Designing a minibinder against a Slackia universal stress family protein

A tyrosine stood at the heart of the site, on a target helix that runs beside a strand and its adjoining loop. The target was a universal stress family protein from Slackia, or possibly one domain of it, and the binder had 76 residues. All structures here were computed, so every effect on binding is a prediction, not a measurement.

Target sequence: MMPWQMPRIRKKEVIMEYKSILVPFDGSDSSRNALATAHGWAASTPDAKVTVLYVAAVPDFDSTPFILAEEMSGMGRASEARFDAMRASYLAFQRAKLESMVSKQFGSADGFDLVVEQGKPSKVIAGYARAHDVDVIVMGSRGLDAVRGTLGSVSYAVLRNVECPVLIER

Starting binder: MSNYKFTDWELQQLSSFLTFFVKKAKKFNKEGEKEEHALYVLAIKKLFAIIKKYNLVYIQDPETGDFKIIPKKDAN

Predicted structure:
């Protein structure tokens, strides 16, 4: 006999088993609250993982005065390799900072997948959620640029651009 | 004076750039790595030009060495 339908218990377990939880994190109080909520959910959900996503800008050396000044100084193509190394080093610096912030909040960063991506916050968050089959996004209502009583621009843009559920933490 | 208004996220990123570049410039200066030191000094000069162009200021935390860049109008 071949099974041809899922039991009702499996459907409940799938709904209760948000296994890939994404927490966009910028160090603000609301993002810290969002991370705490996701951590609590993961503690009650077997095999759940919490991904803490920090979105970093990187210095734009390709199309800015830095690139023009470097070319004028005669540093040419060798400069590209050094700027790539600088960008990589900067992202590693941000990764260490993210690890430190999570460790301060929970005593260690164990149990979290820490991810730093470069780019604009809302685009990176939405792209990450799609690319990694994120089950739920848990994020703060206000970021560093939020106005009192309003949903921050990043949170609003994420809500418009993702297919998965989004929990807004206050 | 430019009338571009930085978002708080953009100001946080500029602050992180300055903190990182200064730490790296000091490290490479101590190590005698002249080319790397010069690269980070150039990056710092570019940030100071942006700070001046857009009427920003910076504050440095004396305990951590971290920089915070804010609009000049918010400093007083």
């Amino acid at each position: 006999m071949m099974p041809w339908q899922m039991p009702r218990i499996r459907k409940k377990e799938v709904i209760m088993e948000y296994k890939s939880i994404l927490v966009p994190f910028d160090g603000s109080d609301s993002s810290r609250n969002a991370l705490a909520t996701a951590h609590g959910w993961a503690a009650s959900t077997p095999d759940a993982k919490v991904t803490v996503l920090y979105v970093a800008a990187v210095p734009d050396f390709d199309s800015t005065p830095f690139i023009l000044a470097e070319e004028m100084s005669g540093m040419g193509r060798a400069s590209e390799a050094r700027f790539d190394a600088m960008r990589a080093s900067y992202l590693a610096f941000q990764r260490a900072k993210l690890e430190s912030m999570v460790s301060k909040q929970f005593g260690s960063a164990d149990g979290f997948d820490l991810v730093v991506e470069q780019g604009k916050p809302s685009k990176v968050i939405a792209g990450y959620a799609r690319a990694h089959d994120v089950d739920v996004i848990v994020m703060g209502s206000r970021g560093l640029d939020a106005v009192r009583g309003t949903l921050g621009s990043v949170s609003y843009a994420v809500l418009r651009n993702v297919e998965c559920p989004v929990l807004i933490e206050r | 004076m430019s009338n571009y208004k930085f978002t708080d996220w953009e100001l946080q990123q500029l602050s992180s750039f300055l903190t990182f570049f200064v730490k790296k410039a000091k490290k490479f200066n101590k190590e005698g790595e002249k080319e790397e030191h010069a690269l980070y000094v150039l990056a710092i000069k570019k940030l100071f030009a942006i700070i001046k162009k857009y009427n920003l200021v910076y504050i440095q935390d004396p305990e951590t060495g971290d920089f915070k860049i804010i609009p000049k109008k918010d400093a007083n």

That tyrosine, target Y90, met F17 and F20 of the binder's first helix, while the second helix lay against target R82, F83 and M86. Each candidate was made from the baseline, the best design so far, and compared with it. Changes always refer to the binder, and the residues they contact belong to the target.

1. W9→E/Q12→L altered the first helix, where W9 rested on target A57 and P121, and Q12 on L144. Predicted binding was much weaker, and the model found no reliable placement for the binder. Trading a broad ring for a charge on a nonpolar surface was probably costly, though Q12→L may have contributed.

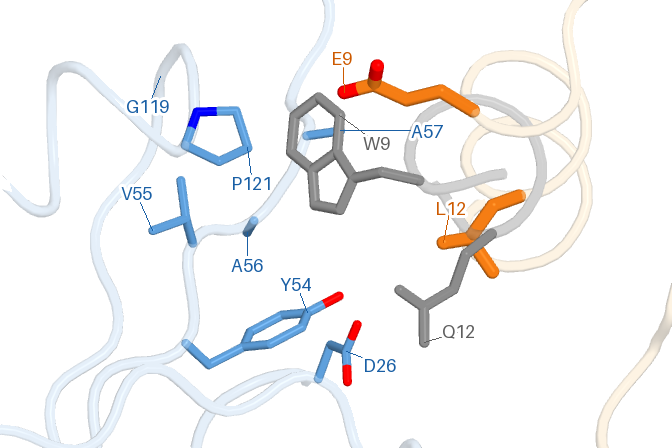
W9→E/Q12→L near target Y54, A57 and P121, with old side chains gray, new ones orange and target residues blue. The close-ups each come from a single predicted structure, whose polar contacts are dashed; a bond that most other predictions lack is treated as absent in the text.

2. S16→G/F17→L changed a serine that grazed target Y90, F93 and Q94, and a phenylalanine lying against A57, V58, P59 and Y90. The pair was predicted to impair binding. L17 kept Y90 and reached F66 but left the A57–P59 stretch. Either that loss or glycine's tendency to loosen a helix could have been responsible.

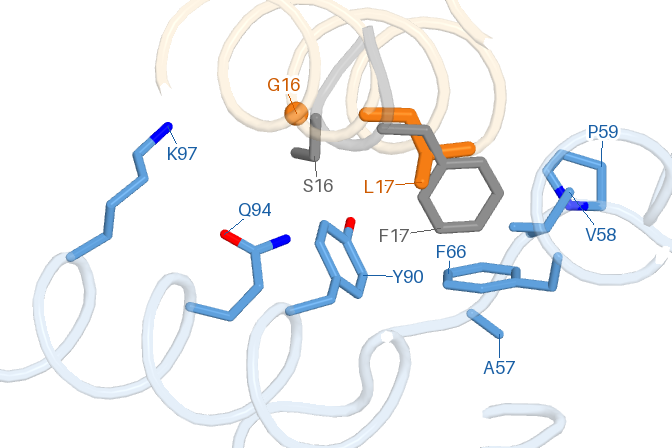
S16→G/F17→L with target A57, P59, F66 and Y90.

3. F20→R/K46→E replaced the ring covering target S89, Y90 and F93, along with a second-helix lysine that had no lasting contact. Predicted binding fell sharply, leaving the binder's position uncertain. Putting a charge in place of F20 on an aromatic patch seemed the likelier cause, but neither change was tested alone.

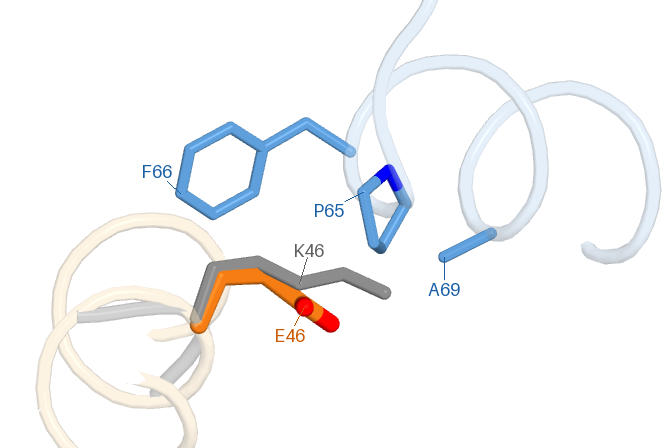
K46→E, overlaid on the earlier design's pose, near target P65, F66 and A69.

4. W9→V/E36→Y changed the tryptophan on target A57 and P121 and a second-helix glutamate that brushed R82. The candidate was predicted to bind far more weakly, and no dependable complex emerged. Valine is nonpolar but may have been too small to stand in for tryptophan; the part played by Y36 remained unknown.

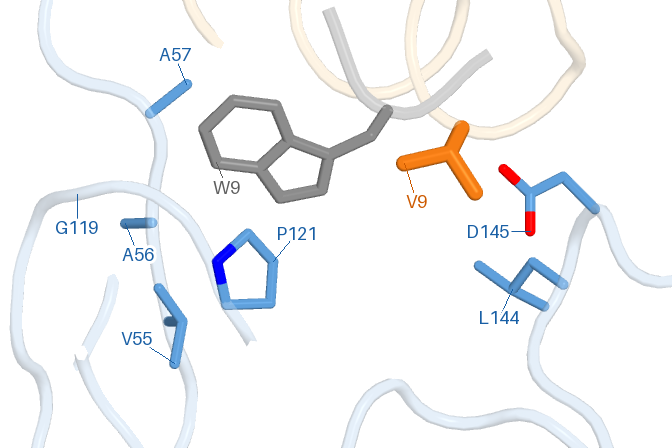
W9→V beside target V55, A57 and P121.

5. F17→H changed only the ring that touched target A57, V58, P59 and Y90. Predicted binding was about the same. H17 retained just Y90, while binder E35 gained a backbone hydrogen bond with R82 and binder L39 left R82 and F83. A smaller, more polar ring was apparently tolerated here, but the baseline kept F17.

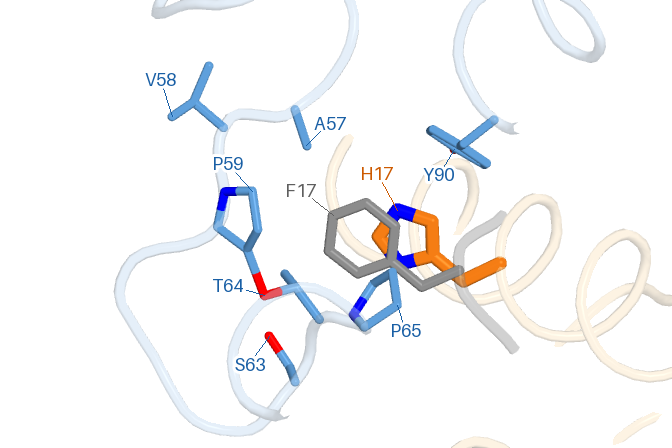
F17→H with target A57, V58, P59 and Y90.

6. F20→N/F21→M removed neighboring rings, the first on target S89, Y90 and F93, the second on P59 and M86. This was predicted to impair binding severely, and the binder could not be placed with confidence. As in candidate 3, losing the ring at 20 was a plausible cause, though again it did not go alone.

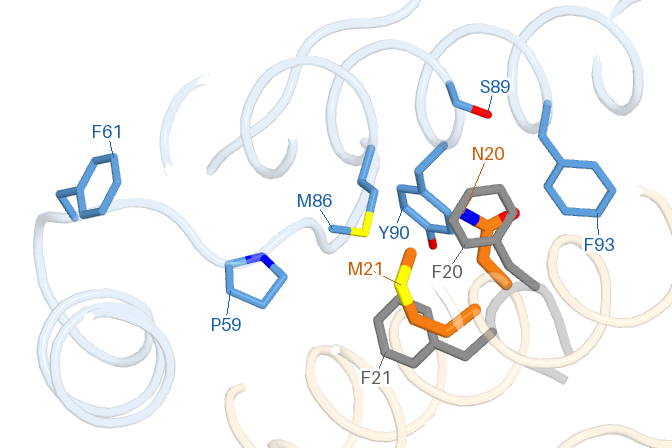
F20→N/F21→M facing target P59, M86, Y90 and F93.

7. L39→N changed the second-helix leucine that lay on target R82, F83 and M86. Predicted binding was weaker. N39 made only glancing contact with R82, which suggested that a polar amide was a poor substitute on this largely greasy surface.

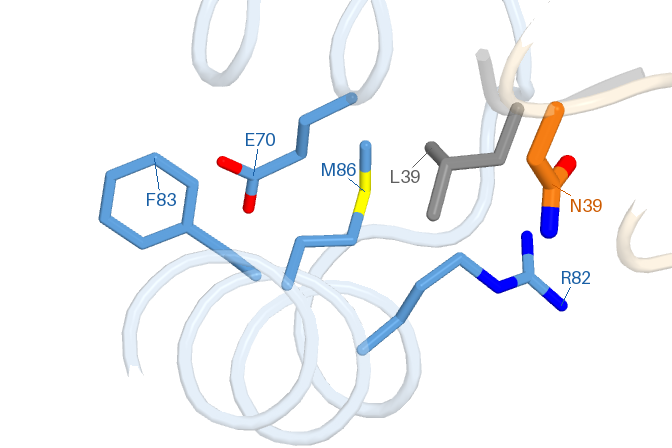
L39→N near target R82, F83 and M86.

8. S16→H enlarged the serine that skimmed target Y90, F93 and Q94. The change was predicted to impair binding. Yet H16 hydrogen-bonded to Y54 and Q94 and leaned on K97, which gained a salt bridge with binder D66. Binder L39 did lose R82 and F83, but the same loss was harmless in candidate 5, so the contacts left the result unexplained.

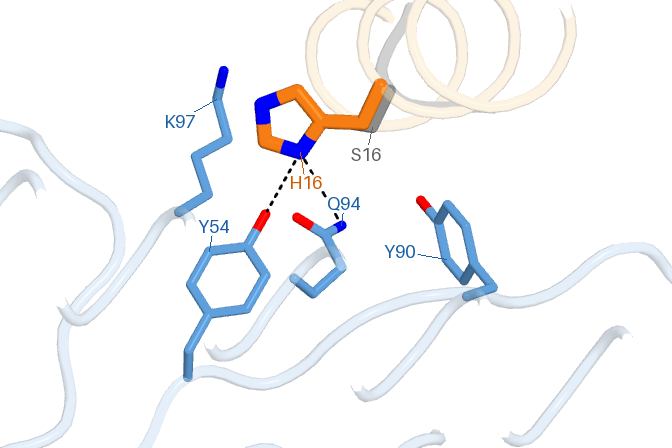
S16→H among target Y54, Y90, Q94 and K97.

9. S16→D put an acid in place of that serine, with its light touch on target Y90, F93 and Q94. Predicted binding was stronger, and this candidate became the baseline. D16 hydrogen-bonded to Y54 and Q94, sat against Y90 and formed a salt bridge with K97. A short carboxylate probably suited this cluster because it could accept hydrogen bonds and answer the lysine's charge at once.

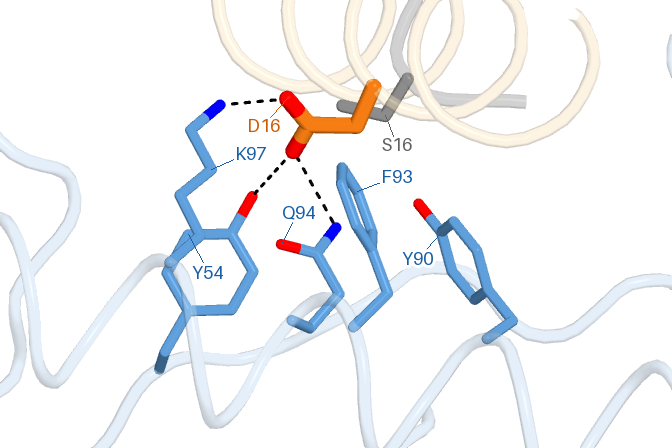
S16→D among target Y54, Y90, Q94 and K97.

10. D16→E lengthened the acid that linked target Y54, Q94 and K97. Binding was predicted to weaken. E16 kept the Q94 hydrogen bond and the K97 salt bridge but lost Y54 and its close fit against Y90, and binder T19 came off F93. Charge alone was apparently not enough; the extra methylene probably misplaced the carboxylate.

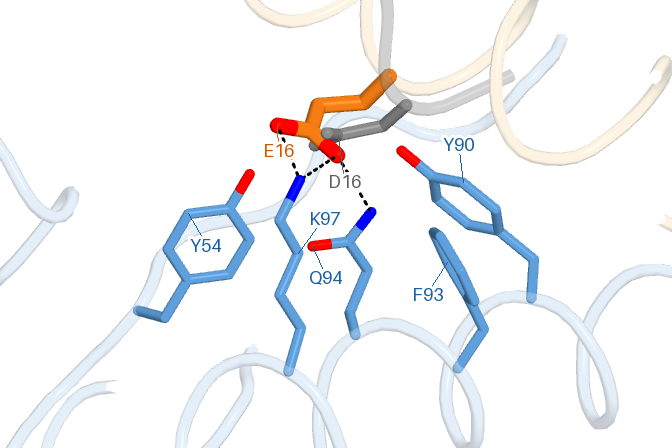
D16→E with target Y54, Q94 and K97.

11. Q13→Y/F17→A changed a glutamine that hydrogen-bonded to target Y54 and the A57 backbone, and the phenylalanine, now resting on Y90. Predicted binding was far weaker. Y13 spread over A56, A57, P59 and Y90 without either hydrogen bond, A17 scarcely reached Y90, and binder D16 lost Q94. The added surface probably could not repay those losses.

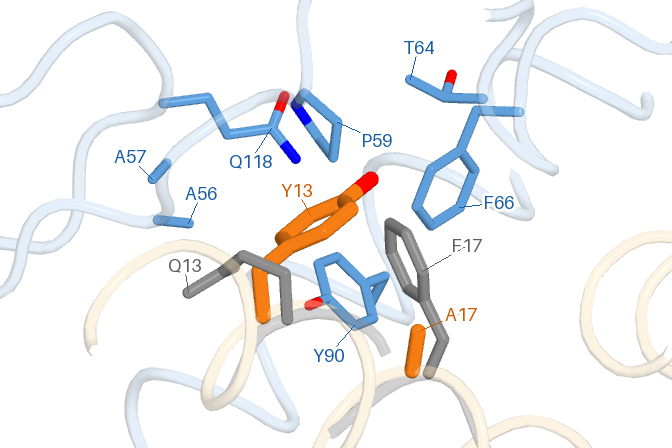
Q13→Y/F17→A near target A56, A57, P59 and Y90.

12. D8→Y/W9→V/L42→F changed two residues without steady contacts in this baseline, plus W9, which lay on target A57 and P121 and hydrogen-bonded to the V55 backbone. Together they were predicted to impair binding. The binder shifted, bringing Y8 to L144, V9 to D145 and F42 to M72, while binder Q13 and D16 lost their bonds to A57 and Y54, respectively. W9 may have been holding the helix in register.

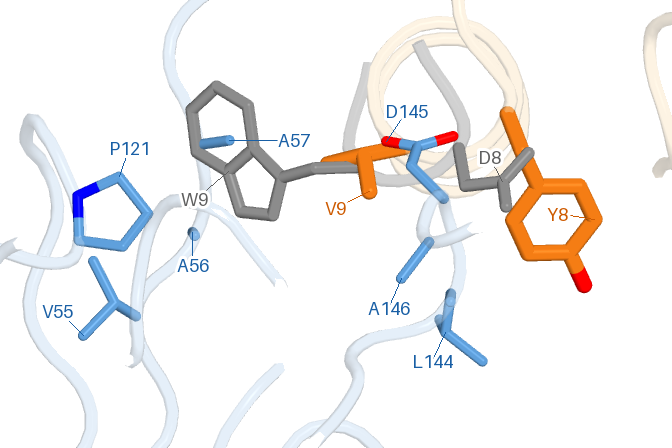
D8→Y/W9→V near target A57, P121, L144 and D145.

13. Q13→R/L39→Y replaced the glutamine bonded to target Y54 and the A57 backbone, and the leucine, now on M72 and M86. Predicted binding was weaker. In a shifted pose, R13 kept the Y54 bond but not the backbone bond, Y39 hydrogen-bonded to the M75 backbone, and binder D16 lost Y54. Either larger side chain could have displaced the polar network.

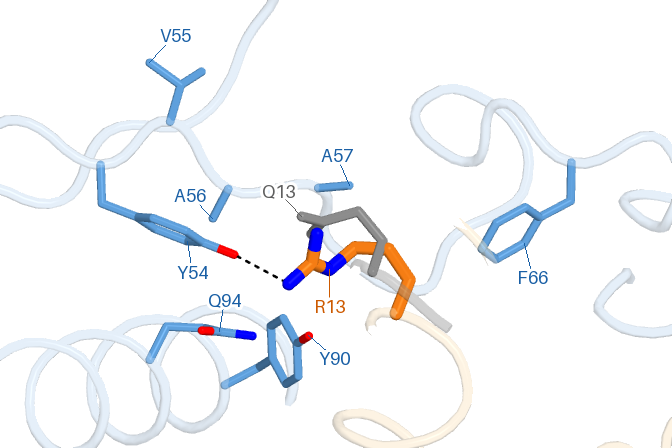
Q13→R with target Y54, A57 and F66.

14. D16→H/F21→K changed the aspartate joining target Y54, Q94 and K97, and a phenylalanine that touched L68 in this baseline. A large drop in binding was predicted. The binder moved; H16 kept both hydrogen bonds but not the salt bridge, and K21 only brushed M86. Losing the charge pair and a nonpolar contact probably both mattered.

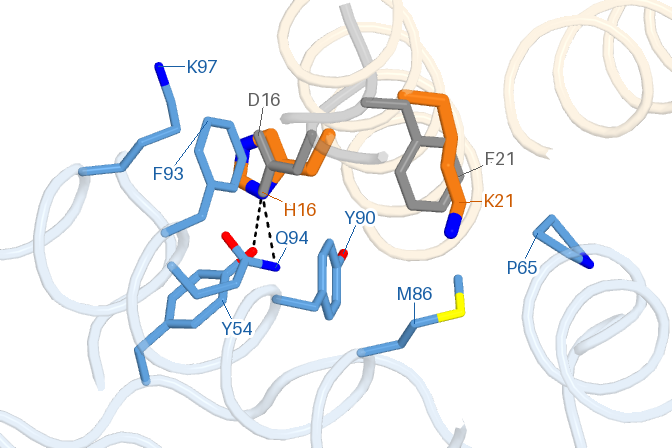
D16→H/F21→K near target Y54, M86, Q94 and K97.

15. D16→M put a nonpolar chain where the acid had engaged target Y54, Q94 and K97. Predicted binding was much weaker. The pose shifted, and M16 merely rested on Q94. Binder D66 paired with K97 instead, but apparently could not compensate for the polar bonds lost at 16.

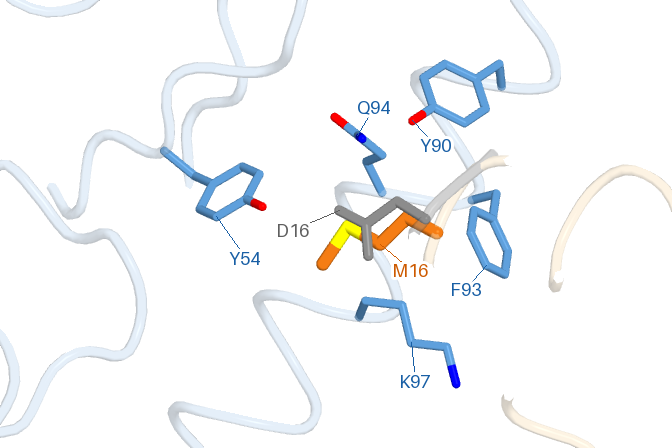
D16→M facing target Y54, Q94 and K97.

16. F17→H/L39→F/A43→E changed residues touching target Y90, M72 and M86, and L68, respectively. The combination was predicted to improve binding and became the baseline. H17 hydrogen-bonded to the A57 backbone and lay against P59 and Y90, F39 covered A78, R82, F83 and M86, and E43 grazed F83, although binder Q13 lost its Y54 bond. Broader packing at 39 plausibly helped, as did the new bond at 17, but the credit could not be divided.

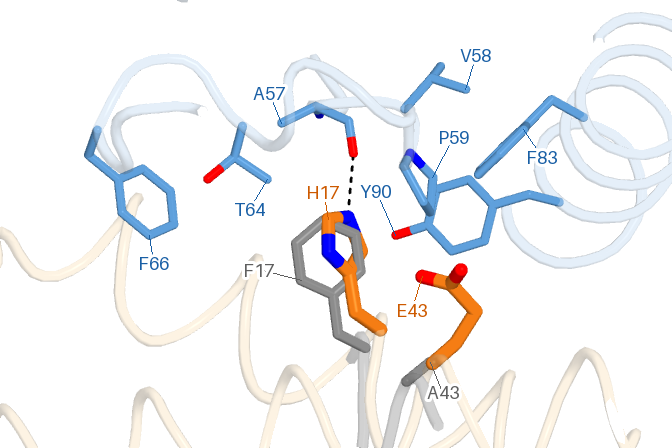
F17→H/A43→E near target A57, P59, F83 and Y90.

17. E36→L/F48→L altered the second helix, where E36 now formed a salt bridge with target R82 and F48 had no steady contact. Predicted binding was stronger, and both changes were kept. L36 only skimmed M86, and L48 stayed clear of the target. The pose shifted, however, bringing binder F20 and F39 onto F61 and restoring the bond from binder Q13 to Y54. The gain may have come from this repositioning, which could not be traced to either change.

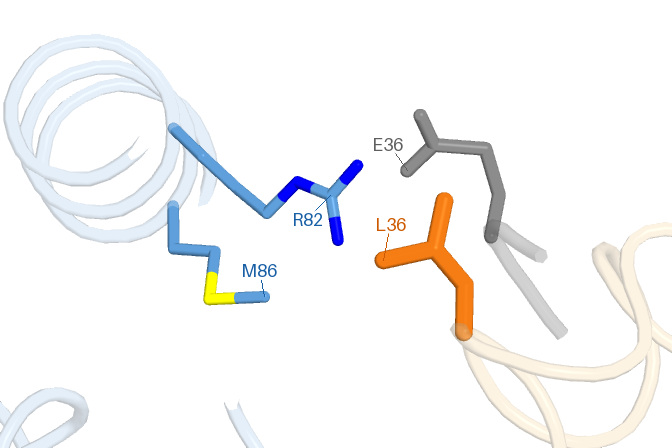
E36→L beside target R82 and M86.

Candidate 17 was the best overall. It carried S16→D/F17→H/E36→L/L39→F/A43→E/F48→L, had a confidently modelled interface, and was predicted to bind far more strongly than the starting design.

Final binder: MSNYKFTDWELQQLSDHLTFFVKKAKKFNKEGEKELHAFYVLEIKKLLAIIKKYNLVYIQDPETGDFKIIPKKDAN

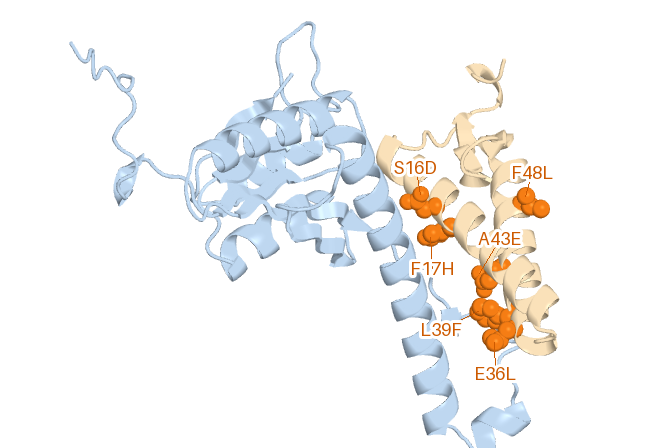
The final complex, with the target pale blue, the binder pale orange and side chains that differ from the start as orange spheres.

The predictions favored a binder whose first helix combined polar bonds with aromatic packing. The clearest preference was for aspartate at binder position 16, facing target Y54, Q94 and K97; serine, histidine, glutamate and methionine all did less well. Beside it, binder Q13 bonded to target Y54 and the A57 backbone, and position 17 accepted phenylalanine or histidine against Y90.

Large rings were favored around this cluster: binder W9 on target V55, A57 and P121, F20 on F61, Y90 and F93, and F21 on P59. The evidence for these, and for Q13, came only from combined changes. On the second helix, position 39 suited a hydrophobic side chain, finally phenylalanine against target F61, F66 and M86. At the edges of the final model, binder D8 and E35 paired with target R142 and R82, though E35 also sat near the like-charged E71, and binder K24 and E43 hydrogen-bonded to S89 and T64.

The predictions argued against shrinking or charging the rings at binder positions 9, 20 and 21, enlarging Q13, placing a small polar residue at 39, and lengthening or neutralizing the acid at 16.